Substitutions in a nanobody modelled against a DUF2750 protein

The starting design was a 125-residue nanobody placed against a DUF2750 domain-containing protein from Alteromonas. All structures and binding changes here were computed, not observed. Numbering runs sequentially along each chain rather than by an antibody scheme.

Target: MFPETVADKLTDAVIEQAMRLSAEERQELVVSYIAKANEIWLVQGNEGFVMFENGDSVQLPVFPHKDLAQKFVDINEIVGQCTNVALYEFTQTWLPGLEKNGVELVMFPTTSDVENLVMTAEDLAAALNGN

Starting design: DVQLVESGGGLVQPGGSLRLSCAASGRTSRIFKMGWFRQAPGKEREFVVAIARGGSTEDAVSLEGRFTISRDNAKNTVYLQINSLRPEDTAVYYCASNTRFTLFDMTDESLYDYWGQGTLVTVSS

Modelled complex:
């Protein structure tokens, strides 16, 4: 079970359980946990933030916890470092900038063969206000 | 890689209008911003106008709204409409694109990583 309080480190068992959540459960976890932790995790590569290109869509992967972002990086063999953004900065600066640039958010992706939910920056901003 | 090709430059009379085109090809899904810059003889290259992938635009305040950008997404083409042309608008006009995501403004030319060859606009009596 994922911690109800903010934790600095997750056990391997918690990480593996989180990695097996459904796409809907992963999205709910991101929204609920970042509201408590006051931060969101991204992956920063050598040439900017890691993003998915899917046809004409560009998507920024986001994570509720550093250890989950690191698991994603390890499993997918990504060259990059996990970095956090304070929730206030994310909502006030990042979400408007992502919307302006037509970048969507991929909510806690895991492996390439697993379905993910995608939100617009506007939709995520609305979800965070409803908390 | 992205390739940009400008067209539409030429000789025009003061007070006239001109429309420049910039067609983008290659990995156009990575384009976050497209813009126009210009370089007059003996001067530094300067920002004119840009449009973000999401549709917002920004123009240089000193140009008094005479320069308007538009985009045809189906053709991956942006247009620069120049109205009320003045002799000081004589310059080489460059199309540029930005393919590395940034949160920041459209005016800094160092953020644009692909550039066209330029098209000359001459305004003379």
């Amino acid at each position: 079970m994922f911690p109800e309080t903010v934790a600095d480190k997750l056990t391997d068992a918690v990480i593996e359980q989180a990695m097996r959540l459904s796409a809907e459960e992963r999205q709910e976890l991101v929204v609920s946990y970042i509201a408590k932790a006051n931060e969101i995790w991204l992956v920063q590569g050598n040439e900017g933030f890691v993003m998915f290109e899917n046809g004409d869509s560009v998507q920024l992967p986001v994570f509720p916890h550093k250890d989950l972002a690191q698991k994603f990086v390890d499993i997918n063999e990504i060259v990059g470092q996990c970095t956090n953004v304070a929730l206030y900065e994310f909502t006030q600066t990042w979400l408007p900038g992502l919307e302006k640039n037509g970048v969507e958010l991929v909510m806690f992706p895991t492996t390439s063969d697993v379905e993910n939910l995608v939100m617009t920056a506007e939709d995520l901003a609305a979800a965070l206000n409803g908390n | 890689d992205v390739q940009l090709v400008e067209s539409g430059g030429g000789l025009v009379q003061p007070g006239g209008s001109l429309r420049l085109s910039c067609a983008a090809s290659g990995r156009t899904s990575r384009i976050f911003k497209m813009g126009w810059f210009r370089q007059a003889p003996g001067k530094e290259r300067e920002f004119v106008v840009a449009i973000a992938r999401g549709g917002s635009t920004e123009d240089a305040v000193s140009l008094e709204g005479r320069f308007t950008i538009s985009r045809d997404n189906a053709k991956n083409t942006v247009y620069l409409q120049i109205n009320s042309l003045r002799p000081e608008d004589t310059a080489v006009y460059y199309c540029a694109s930005n393919t590395r995501f940034t949160l920041f403004d459209m005016t800094d030319e160092s953020l644009y990583d692909y550039w066209g060859q330029g098209t000359l606009v001459t305004v003379s009596s």

From CDR1, R30 formed a salt bridge with target E53, F32 lay against target V58 and V103, and K33 hydrogen-bonded to target N101. In CDR2, R53 and G54 bonded to the backbone of target D56 and K100, respectively. In CDR3, R100 touched target E47, F101 nestled among target M51, W94, L98, N101 and V103, and L103 rested on the target helix at W94 and G97. Each round altered the template, the best binder design so far.

Round 1 changed A to T at position 52, in CDR2, and was predicted to preserve binding. Alanine had only grazed target K100, whereas threonine packed against it and hydrogen-bonded to its backbone. The added contact brought no clear benefit, and the template was unchanged.

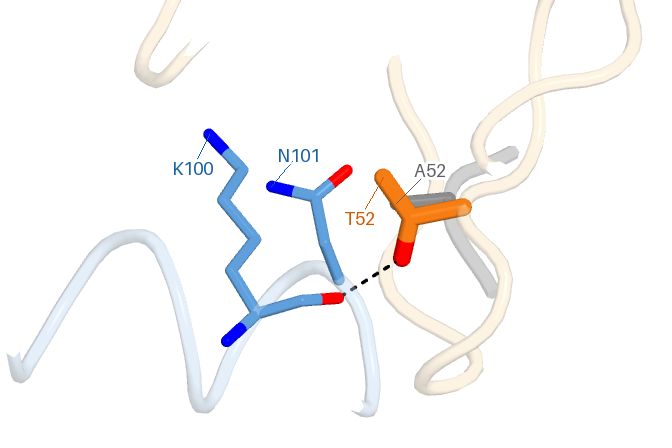
A to T at position 52 near target K100 and N101, with the old side chain gray, the new one orange and target residues blue. These views use one predicted model apiece and draw its polar contacts as dashes; the text goes by what most predictions agree on, which may be fewer bonds.

Round 2 combined A to T at position 52, G to D at 54 and L to I at 111. Predicted affinity rose, and this variant became the template. T52 and D54 both packed against target K100, with position 54 keeping its backbone bond, while I111 in CDR3 made no lasting contact. An acid beside lysine may have helped, but its contribution was not isolated.

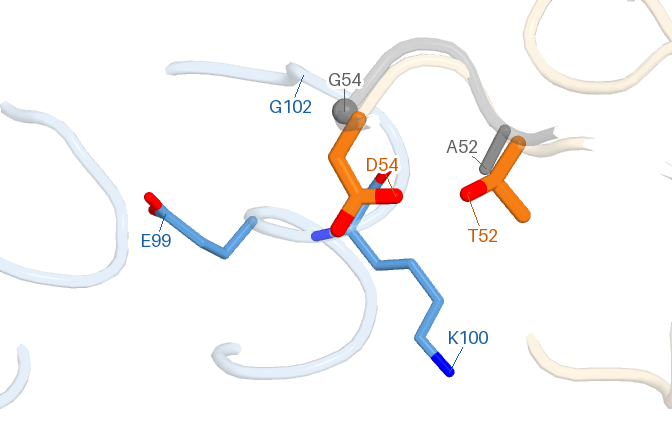
G to D at position 54 and A to T at 52, with target E99, K100 and G102.

Round 3 changed K to S at position 33, giving a far worse predicted binder, which was discarded. Lysine had hydrogen-bonded to target N101, and the serine variant could not be placed reliably. This template may have depended on the longer side chain's reach.

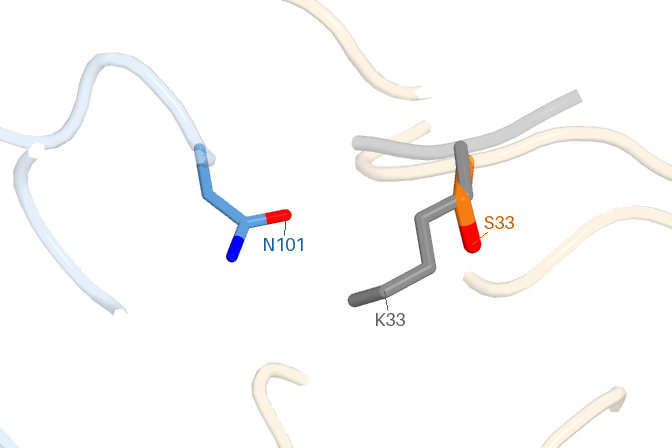
K to S at position 33, with target N101.

In round 4, S to I at position 56 loosened predicted binding and was dropped. This CDR2 serine had only brushed target K100, and no dependable complex emerged with isoleucine. So slight a contact did not explain the loss.

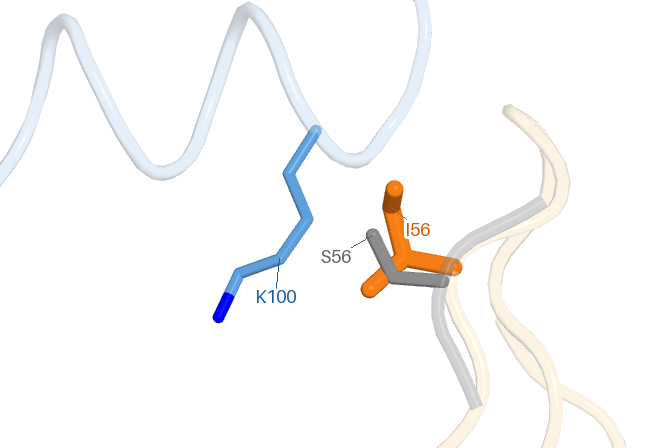
S to I at position 56, with target K100.

Round 5 combined S to D at position 29, K to I at 33 and R to Y at 53. Computed affinity sank far below the template's, and the variant was rejected. The original residues had hydrogen-bonded to target E53, N101 and the D56 backbone, respectively. The new binding mode was uncertain, though aspartate near that glutamate could have been repelled.

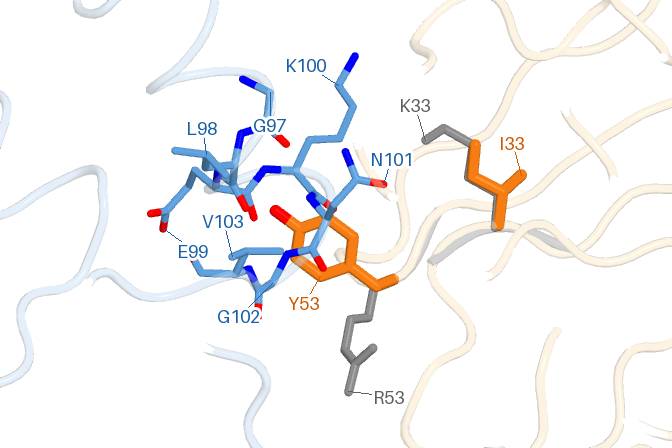
R to Y at position 53 and K to I at 33, laid onto the earlier pose beside target residues G97 through V103.

Round 6 changed F to L at position 32, producing a much poorer predicted binder that was not kept. The ring had covered target V58, N101 and V103, and the leucine variant found no convincing placement. Hydrophobicity alone seemed insufficient without the ring's size and shape.

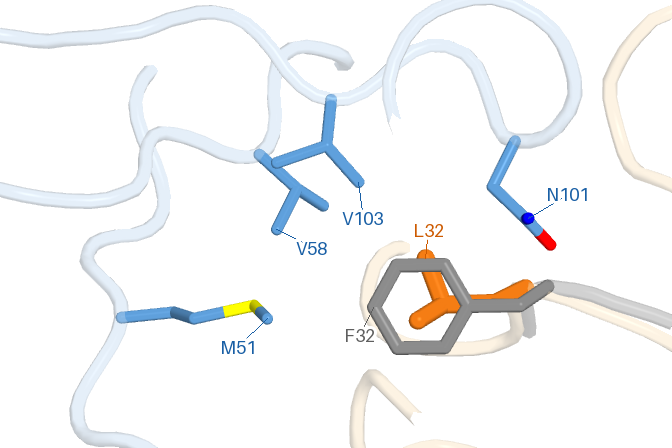
F to L at position 32, with target M51, V58, N101 and V103.

In round 7, T to I at position 28 left predicted binding about the same. Neither side chain at this CDR1 position engaged the target consistently, and the template stood.

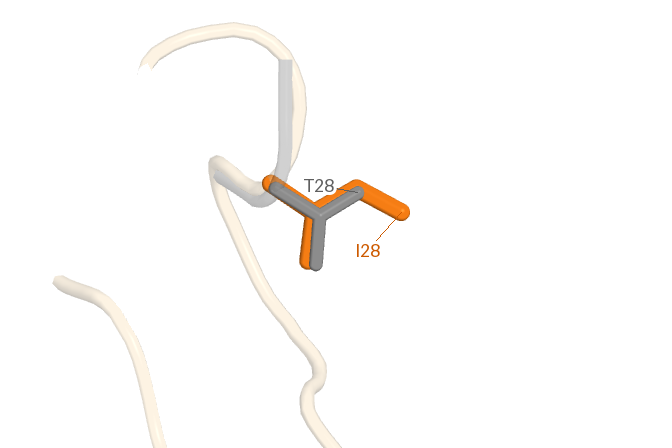
T to I at position 28, with no target residue close enough to draw.

Round 8 combined D to E at position 54, N to E at 98 and T to S at 102. Modelled affinity rose, and all three were carried forward. E54 lost the backbone bond to target K100 but packed against both K100 and G102. The two CDR3 replacements made no sustained contact. Elsewhere, binder R30 and T52 bonded to the backbone of target F49 and K100, respectively, and F32 reached target M51. This suggested a closer overall fit, attributable to no single substitution.

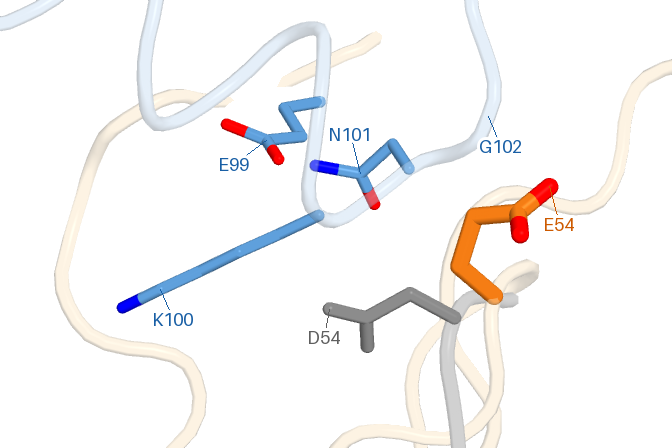
D to E at position 54, with target E99, K100, N101 and G102.

Round 9 again changed K to S at position 33, yielding a better predicted binder and a new template. Serine gave up the hydrogen bond to target N101, but binder R53 and E54 gained contacts with that residue, and S56 settled against target K100. The contrast with round 3 suggested that, after the round 8 substitutions, a small side chain let CDR2 move closer.

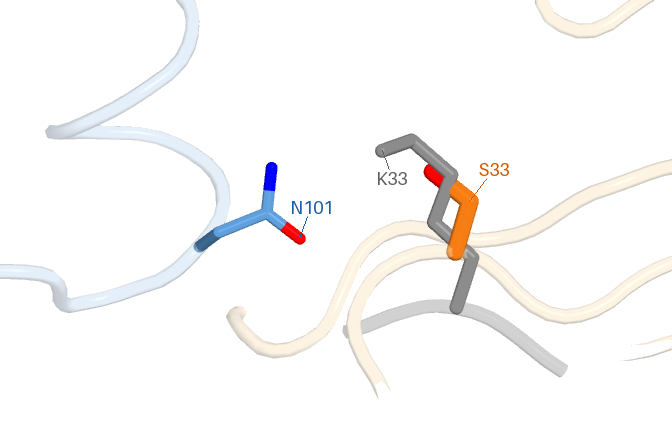
K to S at position 33, with target N101.

In round 10, F to Y at position 101 greatly weakened predicted binding and was discarded. Tyrosine hydrogen-bonded to the backbone of target W94 and L98 but lost phenylalanine's packing against target N101 and V103. The new bonds perhaps failed to repay the cost of fitting a hydroxyl into a largely nonpolar site.

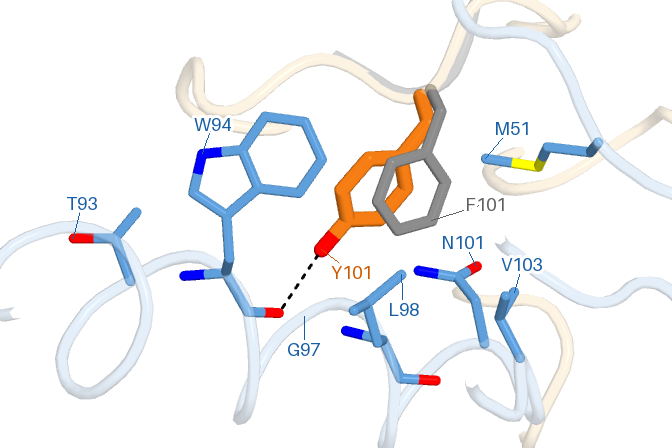
F to Y at position 101, with target M51, W94, L98 and their neighbours.

Round 11 combined T to W at position 52, E to L at 54 and S to Y at 56. Predicted affinity fell steeply, and the template was retained. All three still touched target K100, but position 52 lost its hydrogen bond and position 54 its charge. Bulky, less polar groups may have suited this lysine poorly.

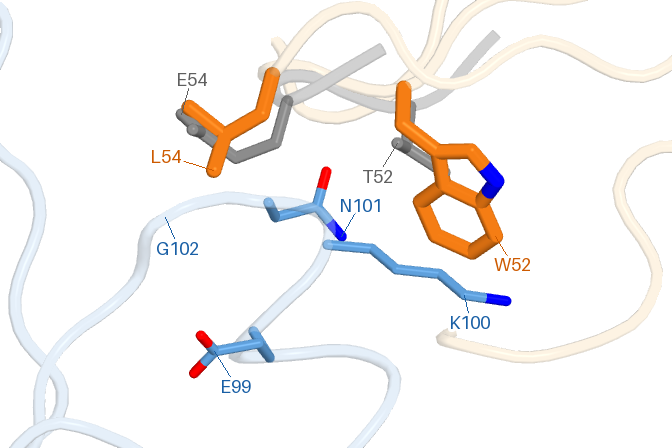
E to L at position 54 and T to W at 52, with target E99, K100, N101 and G102.

Round 12 combined S to K at position 29, T to Y at 52 and L to S at 103, making a far worse predicted binder that was set aside. K29 bonded to the backbone of target G55 instead of to E53, and Y52 lost the bond to target K100. S103 left target T93, W94 and G97, where binder F104 took over, while binder R27 and R30 lost their links to target E47. The disruption was too widespread to assign to one substitution.

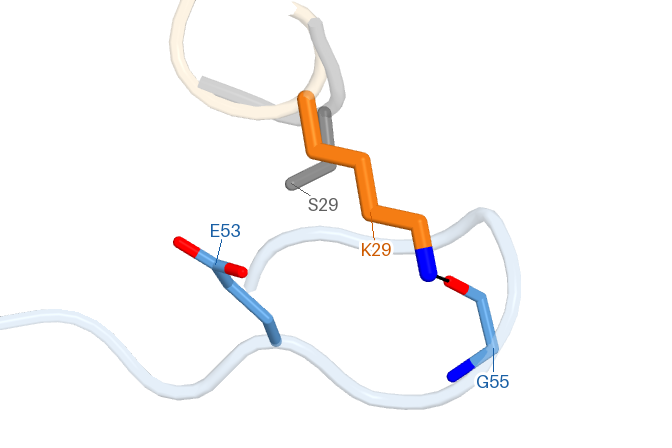
S to K at position 29, with target E53 and G55.

In round 13, T to S at position 52, E to G at 54 and L to I at 103 sharply loosened predicted binding and were not adopted. S52 preserved threonine's contacts, but G54 kept only its backbone bond to target K100, and I103 no longer reached target G97. Reduced coverage of the helix was a plausible cause.

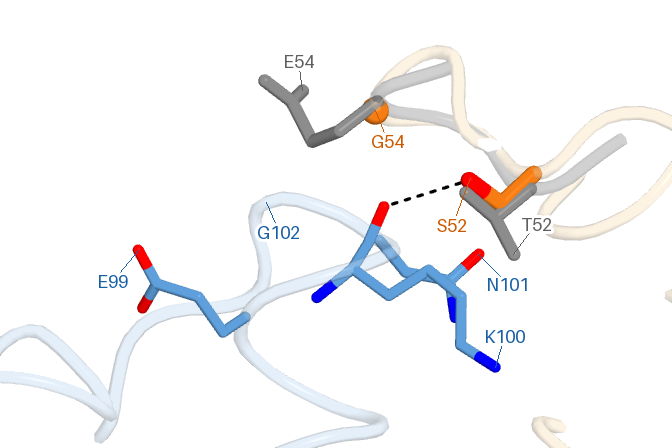
E to G at position 54 and T to S at 52, with target E99, K100, N101 and G102.

Round 14 combined R to Y at position 30 with F to Y at 32. Computed affinity fell, and the template stayed. Y30 hydrogen-bonded to target E53 but lacked arginine's salt bridge and its bonds to the backbone of target E47 and F49. Binder R27 also lost its salt bridge to E53, and Y32 lost target M51 and V58. Weaker charge pairing and nonpolar packing could both have contributed.

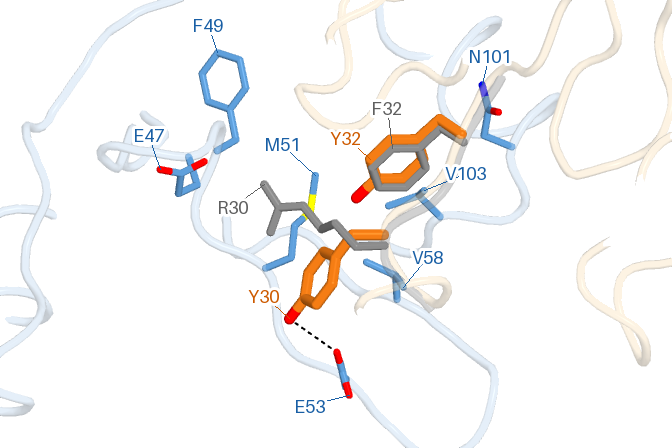
F to Y at position 32 and R to Y at 30, with target E47, F49, M51, E53, V58, N101 and V103.

Round 15 combined F to H at position 32, R to S at 53 and E to D at 54. The variant was a much worse predicted binder and was rejected. All three original residues had touched target N101, with F32 and R53 also covering target V58. Smaller replacements may have left gaps, but the pose was too uncertain to tell.

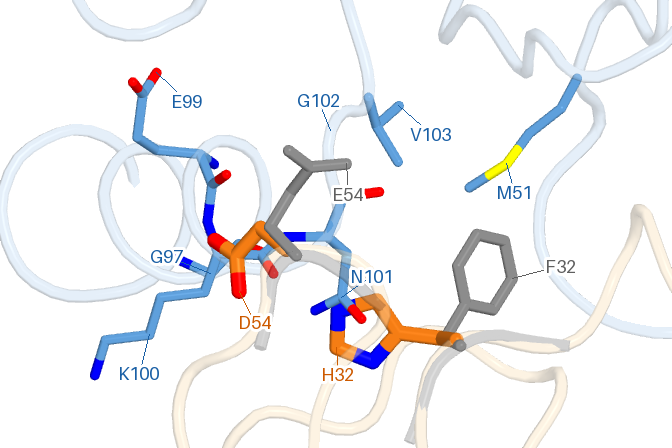
F to H at position 32 and E to D at 54, laid onto the earlier pose near target M51, K100, N101 and V103.

In round 16, F to G at position 104 and T to S at 107 tightened predicted binding and were kept. Neither CDR3 position held the target before or after, and binder F101 lost its contact with target V103. The contacts did not explain the gain.

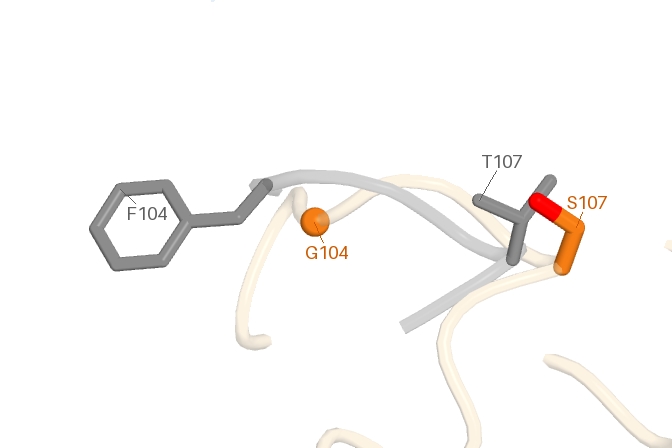
F to G at position 104 and T to S at 107, with no target residue close enough to draw.

The round 16 variant was the best overall, with a confidently modelled interface and far better predicted binding than the start. It carried the new residues S33, T52, E54, E98, S102, G104, S107 and I111.

Final design: DVQLVESGGGLVQPGGSLRLSCAASGRTSRIFSMGWFRQAPGKEREFVVAITREGSTEDAVSLEGRFTISRDNAKNTVYLQINSLRPEDTAVYYCASETRFSLGDMSDESIYDYWGQGTLVTVSS

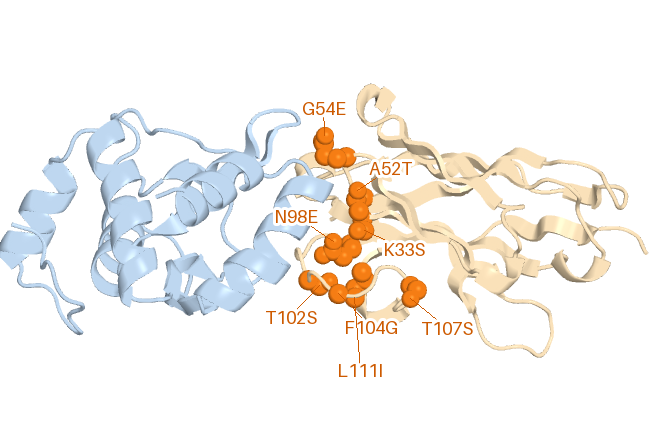
The final complex, with the target pale blue, the binder pale orange and side chains differing from the start as orange spheres.

The predictions favored phenylalanine at binder positions 32 and 101, covering the largely nonpolar surface around target M51, V58, W94 and L98. Leucine at 32 and tyrosine at 101 each fared poorly alone. Around target K100, they favored compact polar residues at 52 and 56 and glutamate at 54, while variants with bulky hydrophobic groups there lost ground. Serine at 33 helped only with the round 8 substitutions in place. On evidence from combined substitutions, they also favored keeping binder S29 and R30 facing target E53, binder R53 reaching the target D56 backbone, and binder L103 on the helix. Extra hydrogen bonds were not enough to justify disturbing this packing and charge pairing.